# Mutations in a minibinder against a Nif11 domain-containing protein

The target was a Nif11 domain-containing protein from Enterobacterales.

Target sequence: MSVPLFEQFYQQGKKDKLAGVSREQAQQQADYFSSPAFLDAIQRESEFAGKTYSQSQNKKWRLLLSQEAAGAYWDGYEGRK

Starting binder sequence: SPPSEEEKKLIKELSELVDIALKVIEKPEKSVKNNPGKRRRYREIKREILVVLYIAANAGGKDPSAAELRAIIEILRYLLRRLLRI

Backbone model:
């Protein structure tokens, strides 16, 4: 069983706010969603990217995922629904 | 083992559909951007599309089955229709 992907990021933001994480530190967490470490962990890059996605499509998907993950995180941090 | 002819067709169809999906969710129409209610619905459907693409990227095994490919394609078409009707 898993929590829906973007709900996890929302809950992380909410938890960080309640824990007293500063906005500056929260920005560092939001920047992490653009990191290769995060995106590679989500994607399991070696098994899939070459079979159904081109490199160009994969790059665009990663960018859009990063933006929405950070957006969900900030929504949680700021208390937005 | 090499993919069947059906699997090759479905992989091509999926690749084309993924390209359409990525282009659509990257650049929402002006009418969507100018309406808060449409922006929220757009964001919600965009996130659903990204989840479907995440599932497709993380599908188990080295070669997805024809049944898996058909299911992904069907869901993605449905979500795209909902997105384009906003």
């Amino acid at each position: 069983m898993s929590v829906p992907l973007f709900e996890q990021f929302y809950q992380q933001g909410k938890k960080d706010k309640l824990a007293g994480v500063s906005r500056e530190q929260a920005q560092q967490q939001a920047d992490y969603f653009s990191s290769p470490a995060f995106l590679d962990a989500i994607q399991r890059e070696s098994e899939f990217a070459g079979k159904t996605y081109s490199q160009s499509q994969n790059k665009k998907w990663r960018l859009l995922l990063s933006q929405e993950a950070a957006g969900a995180y900030w929504d949680g941090y700021e208390g937005r629904k | 083992s090499p993919p069947s002819e059906e699997e090759k067709k479905l992989i091509k169809e999926l690749s084309e559909l993924v390209d359409i999906a990525l282009k659509v969710i990257e650049k929402p129409e002006k009418s969507v951007k100018n309406n808060p209610g449409k922006r929220r619905r757009y964001r919600e459907i965009k996130r659903e599309i990204l989840v479907v693409l995440y599932i497709a990227a993380n599908a188990g095994g080295k070669d997805p089955s024809a049944a898996e490919l058909r299911a992904i394609i069907e869901i993605l078409r449905y979500l795209l229709r909902r997105l384009l009707r906003i």

All structures and binding effects here are model predictions, and experiments might show otherwise.

## Binder helix 2 and the loop after it

Trial 1 tested R47V, and the predicted result was a large loss of binding. In helix 2, binder R47 had formed salt bridges with target E68 and D75 while lying against F6, E68 and A72. With valine, the binder could not be placed reliably on the target. A short, uncharged side chain presumably could neither reach the acidic pair nor cover the surface beside it.

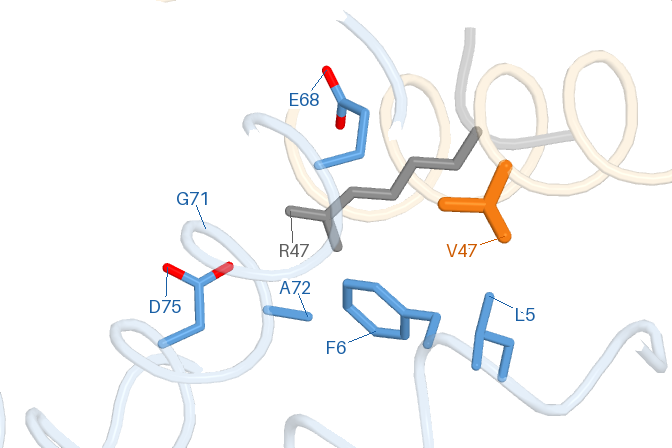
R47V, with the old side chain in gray, the new one in orange and target residues, including F6, E68, A72 and D75, in blue. These views use one predicted model apiece and draw its polar contacts as dashes; the text follows the consensus of the predictions, so the two can differ.

In the presence of L50Y, in trial 2, modelled binding appeared greatly diminished. Binder L50, about a helical turn from R47, had nestled against target F6, L64 and E68. The variant had no dependable bound structure, so the cause was uncertain, but tyrosine may have been too large and polar for this mostly hydrophobic site.

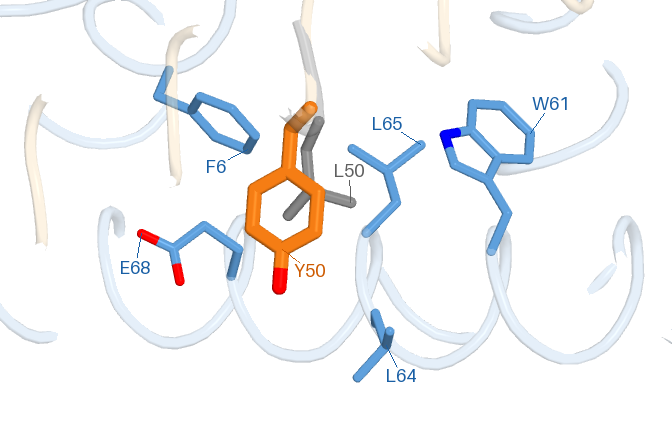
L50Y beside target F6, W61, L64, L65 and E68.

With N58H in trial 3, binding was expected to decrease relative to the running best, still the starting design. Near the end of helix 2, binder N58 had only grazed target I42, Q43 and F48. Histidine rested against target E45 and hydrogen-bonded to its backbone. Binder Y54 also gained a hydrogen bond to E45 but left I42, while binder L50 reached L65. These mostly added contacts did not readily explain the decline.

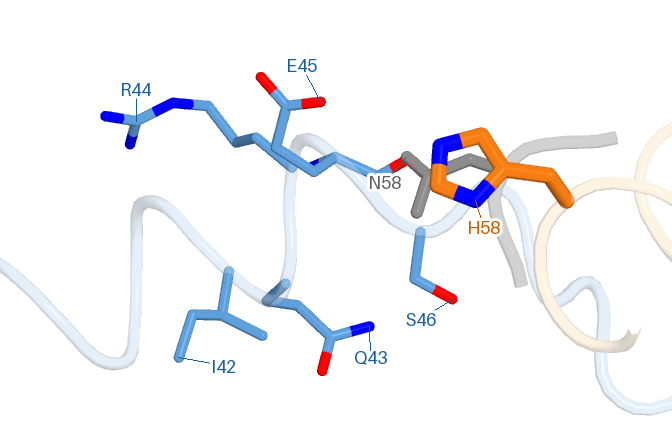
N58H near target I42, Q43, R44, E45 and S46.

When the binder took on D63S in trial 4, the prediction was essentially no change in binding. The loop residue D63 had formed a salt bridge with target K51, which serine hardly reached. Binder N58 meanwhile gained a backbone hydrogen bond with target R44. Either the salt bridge contributed little or the new bond offset its loss. The starting design was kept.

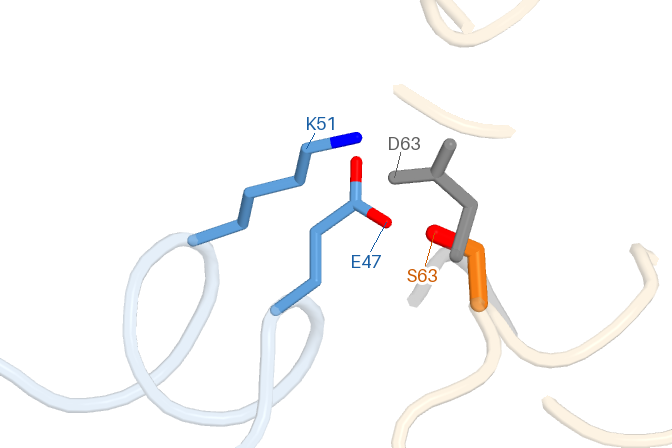
D63S with target E47 and K51.

## Binder helix 2 facing target Y53, W61 and K81

In the presence of L53F, in trial 5, predicted binding appeared enhanced. Binder L53 had lain against target Y53 and W61 and made a backbone hydrogen bond with Y53. Phenylalanine kept that bond and the W61 contact, although the packing against Y53 lapsed. Elsewhere, binder I11 met target K51, L14 met F48 and L50 met W61. The aromatic ring may have suited W61 and helped seat both helices. L53F was carried forward into the running best.

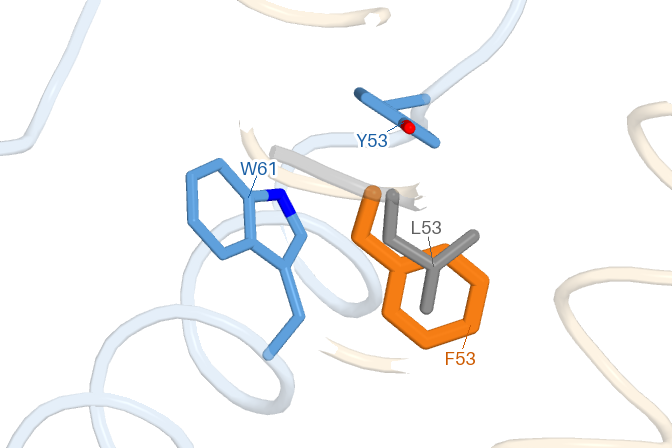
L53F next to target Y53 and W61.

Once F53W was introduced in trial 6, binding was expected to fall below that of the running best. Tryptophan spread across target Q43, Y53, N58 and W61 but lacked the backbone hydrogen bond to Y53. Binder V18 and A21 gained contact with W61 while Y54 lost it, binder A56 left F48, and I11 moved from K51 to T52. The larger ring seemed to have displaced its neighbors, so touching more residues did not mean a better fit.

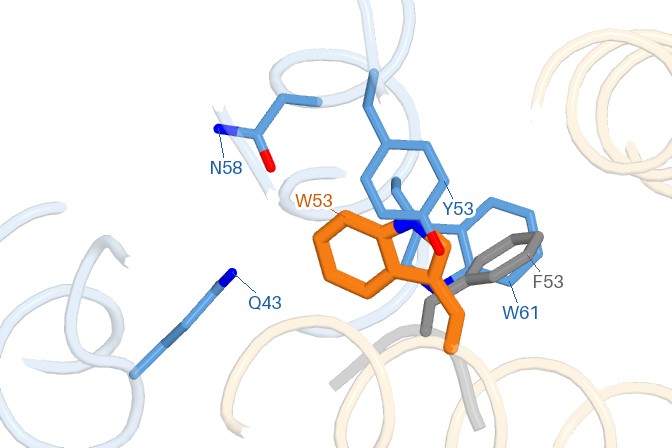
F53W among target Q43, Y53, N58 and W61.

Trial 7 gave the binder R40K, with no appreciable change in computed binding. Arginine and lysine alike only brushed target K81. Binder V18 lost contact with target Q57, L50 lost W61, and R43 lost its hydrogen bond to the K81 backbone, all at little apparent cost. The mutation was not retained.

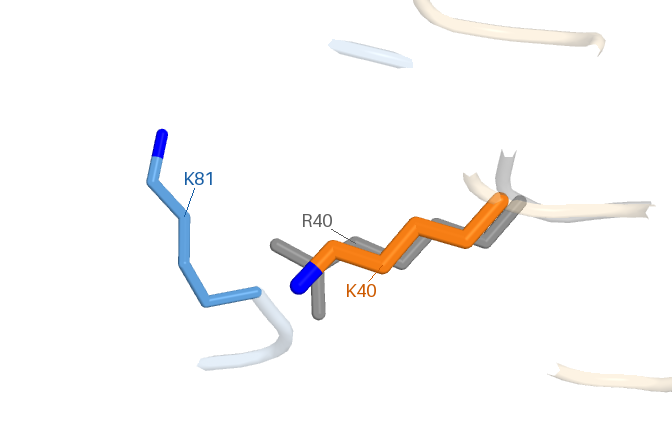
R40K beside target K81.

With A57V present in trial 8, modelled binding appeared diminished. Binder A57 had sat against target Y53 and W61, with a backbone hydrogen bond to S46. Valine preserved that bond and the Y53 contact but exchanged W61 for Q43. Binder F53 lost its backbone hydrogen bond to target Y53, and I11 left K51. The branched side chain probably kept helix 2 from approaching as closely as alanine allowed.

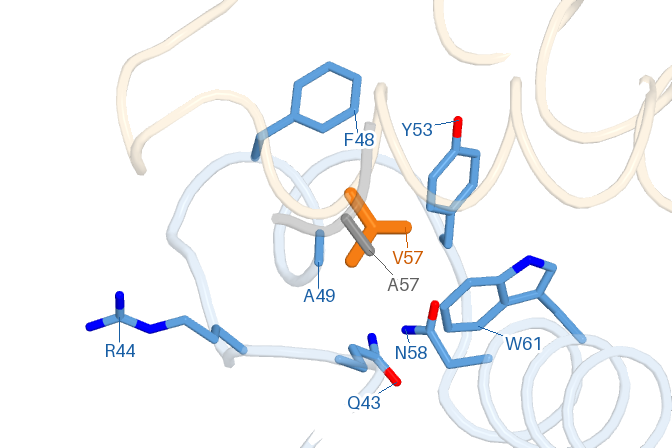
A57V surrounded by target residues including Q43, F48, Y53 and W61.

For R40E in trial 9, binding was expected to decrease relative to the running best. Despite its opposite charge, glutamate formed no salt bridge with target K81 and remained at the margin. Binder R43 again lost its bond to the K81 backbone, I11 left K51, and A57 lost its backbone bond with S46. Because lysine had been tolerated, the position may have preferred positive charge, though its direct contacts did not show why.

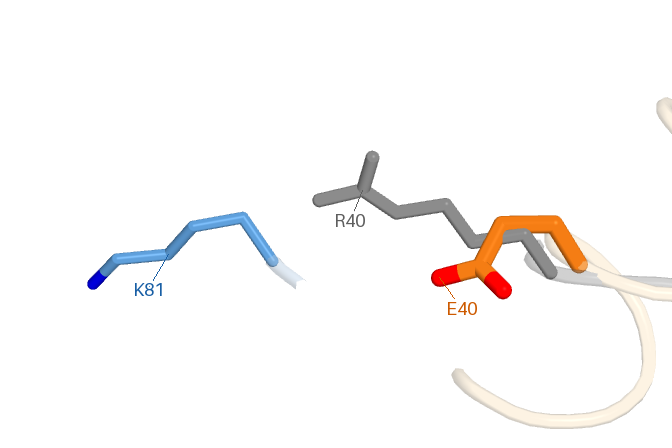
R40E beside target K81.

## Binder helix 1 and the interface margins

When the binder took on L14H in trial 10, the predicted result was an improvement in binding. In helix 1, L14 had rested on target F48 and T52. Histidine lay against T52 and Y53 and hydrogen-bonded to the T52 backbone. Binder S15 gave up its own bond to that backbone, and both S15 and D19 gained hydrogen bonds to target Q57.

A ring able to both pack and hydrogen-bond plausibly suited this target loop. The gain came despite binder E29 approaching the like-charged target E68, and despite the loss of the binder's I11 contact with K51 and R43 salt bridge with D75. L14H joined L53F in the running best.

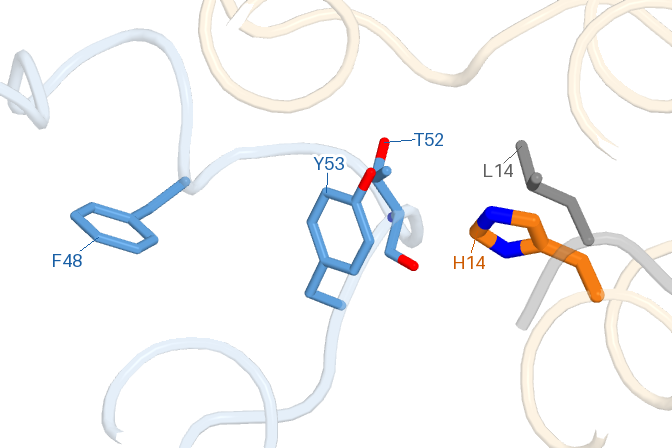
L14H with target F48, T52 and Y53.

In the presence of N58I, in trial 11, computed binding appeared weaker. Binder N58 had made only glancing contact with target I42, and isoleucine found no lasting partner. As with histidine, the contacts offered little explanation. Asparagine may simply have suited the end of the helix better than either replacement.

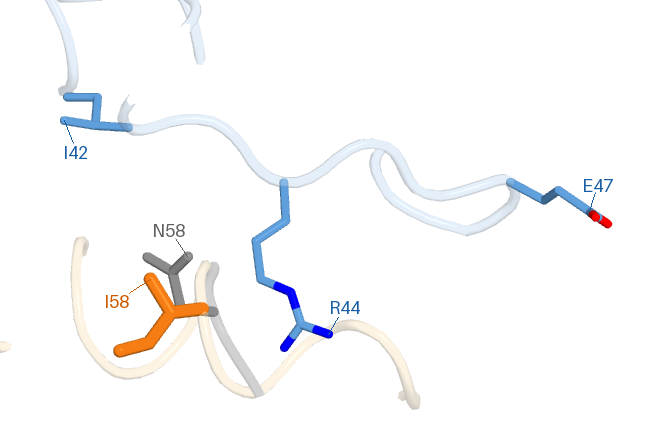
N58I near target I42, R44 and E47.

With S4T in trial 12, binding was expected to stay level with the running best. Neither serine nor threonine at this position in the binder's N-terminal loop engaged the target persistently, consistent with the neutral result. S4 was kept.

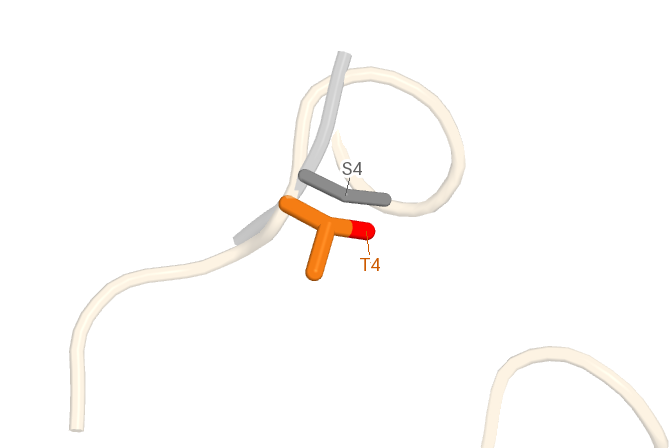
S4T, with no target residue close enough to be drawn.

## The hydrophobic face of helix 2 and the N-terminal loop

Trial 13 introduced V51F, and the predicted result was little or no change in binding. Binder V51 had touched target F6, whereas phenylalanine lay against V3 and L5. Binder R43 regained its salt bridge with D75, and E29 moved away from E68. One hydrophobic contact appeared to substitute for another without net benefit, and V51 was kept.

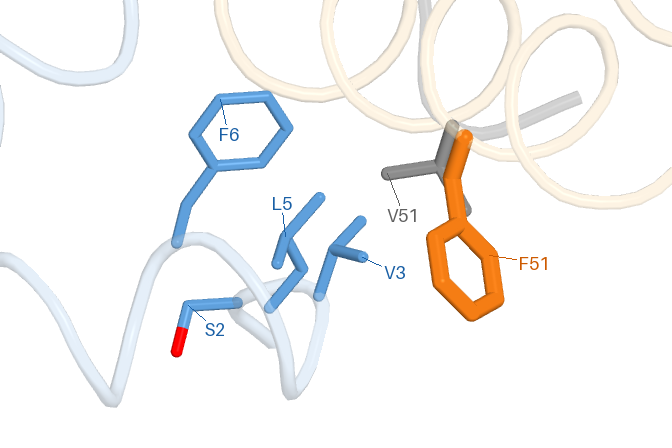
V51F against target S2, V3, L5 and F6.

In the presence of F53Y, in trial 14, modelled binding appeared diminished. Binder F53 by then contacted both target Y53 and W61. Tyrosine kept both contacts and hydrogen-bonded to the backbone of target N58, but lost the backbone bond with target Y53. Helix 1 gained contacts with target Y53, Q57 and K60, while binder L50 left L65 and Y54 left L5. As with tryptophan, a side chain larger than phenylalanine seemed to shift helix 2 unfavorably.

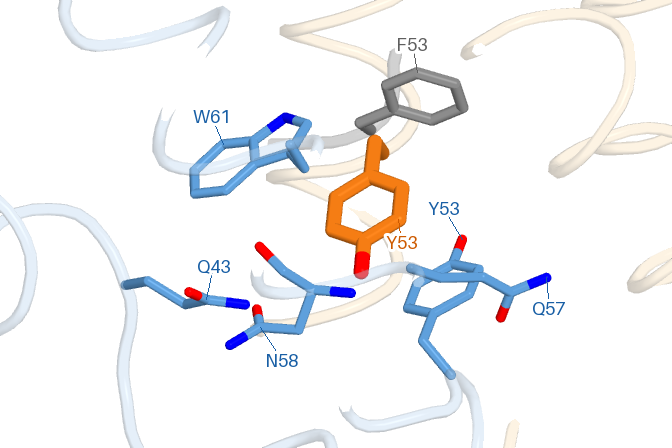
F53Y among target Q43, Y53, Q57, N58 and W61.

Once L50T was introduced in trial 15, binding was expected to drop far below that of the running best. Binder L50 had contacted target F6, L64, L65 and E68, and threonine retained all but E68. Binder K46 and F53 gained contact with L64, while E26 lost it and Y54 left L65. These modest changes did not fully explain so large a loss. A smaller, polar side chain probably filled the hydrophobic site poorly, which, together with L50Y, suggested a narrow tolerance for size and polarity.

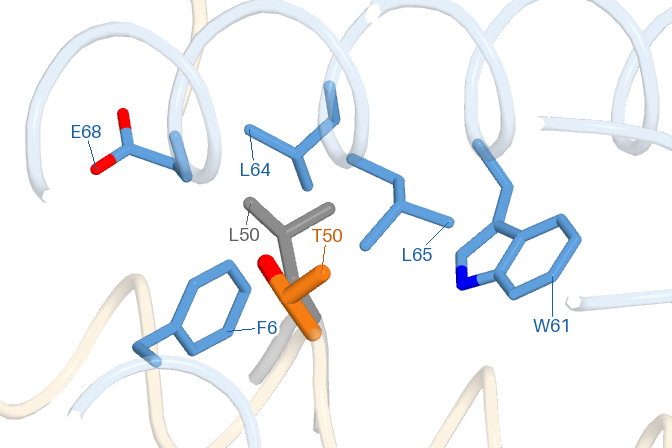
L50T beside target F6, W61, L64, L65 and E68.

When the binder took on P3L in trial 16, the prediction was about the same binding as before. Neither residue in this N-terminal loop position held any sustained contact with the target. Binder R43 recovered its salt bridge with D75 and E29 withdrew from E68, again without evident benefit. The mutation was not retained.

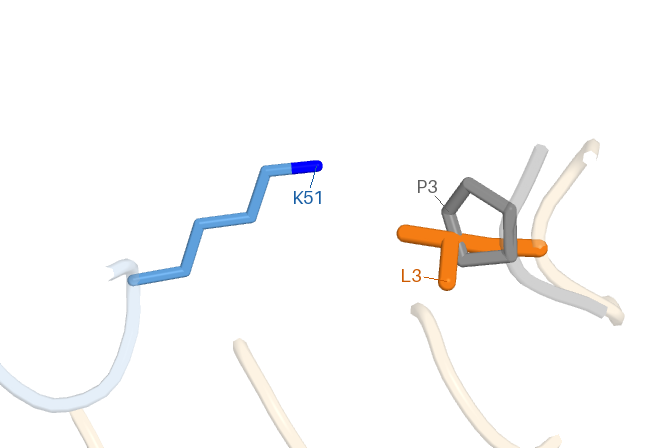
P3L with target K51.

## What the predictions favored

The best design overall carried L53F and L14H and was predicted to bind far better than the starting design, with a confidently modelled interface.

Final binder sequence: SPPSEEEKKLIKEHSELVDIALKVIEKPEKSVKNNPGKRRRYREIKREILVVFYIAANAGGKDPSAAELRAIIEILRYLLRRLLRI

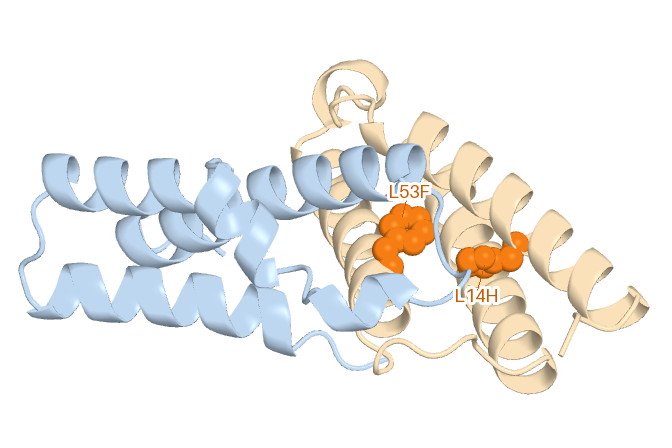
The final complex, with the target in pale blue, the binder in pale orange and the side chains that differ from the start as orange spheres.

The predictions favored a long, positively charged side chain at binder position 47, where arginine bridged target E68 and D75, and leucine at 50 against F6, L64 and L65. Beside target Y53 and W61, they favored phenylalanine at 53 and a small residue, alanine, at 57. At 14 they preferred histidine, which bonded to the target T52 backbone and was accompanied by hydrogen bonds from binder S15 and D19 to Q57. Binder V18, L22, I25 and Y54 supplied further packing and K46 another salt bridge to E68, although none of these was mutated.

The predictions disfavored a short, uncharged residue at 47, a larger or polar one at 50, rings bigger than phenylalanine at 53, added bulk at 57, glutamate at 40, and histidine or isoleucine at 58. Positions 3, 4, 51 and 63 tolerated the single replacement tried at each. Overall, this target appeared to reward closely fitting side chains and well-placed polar groups more than additional contacts.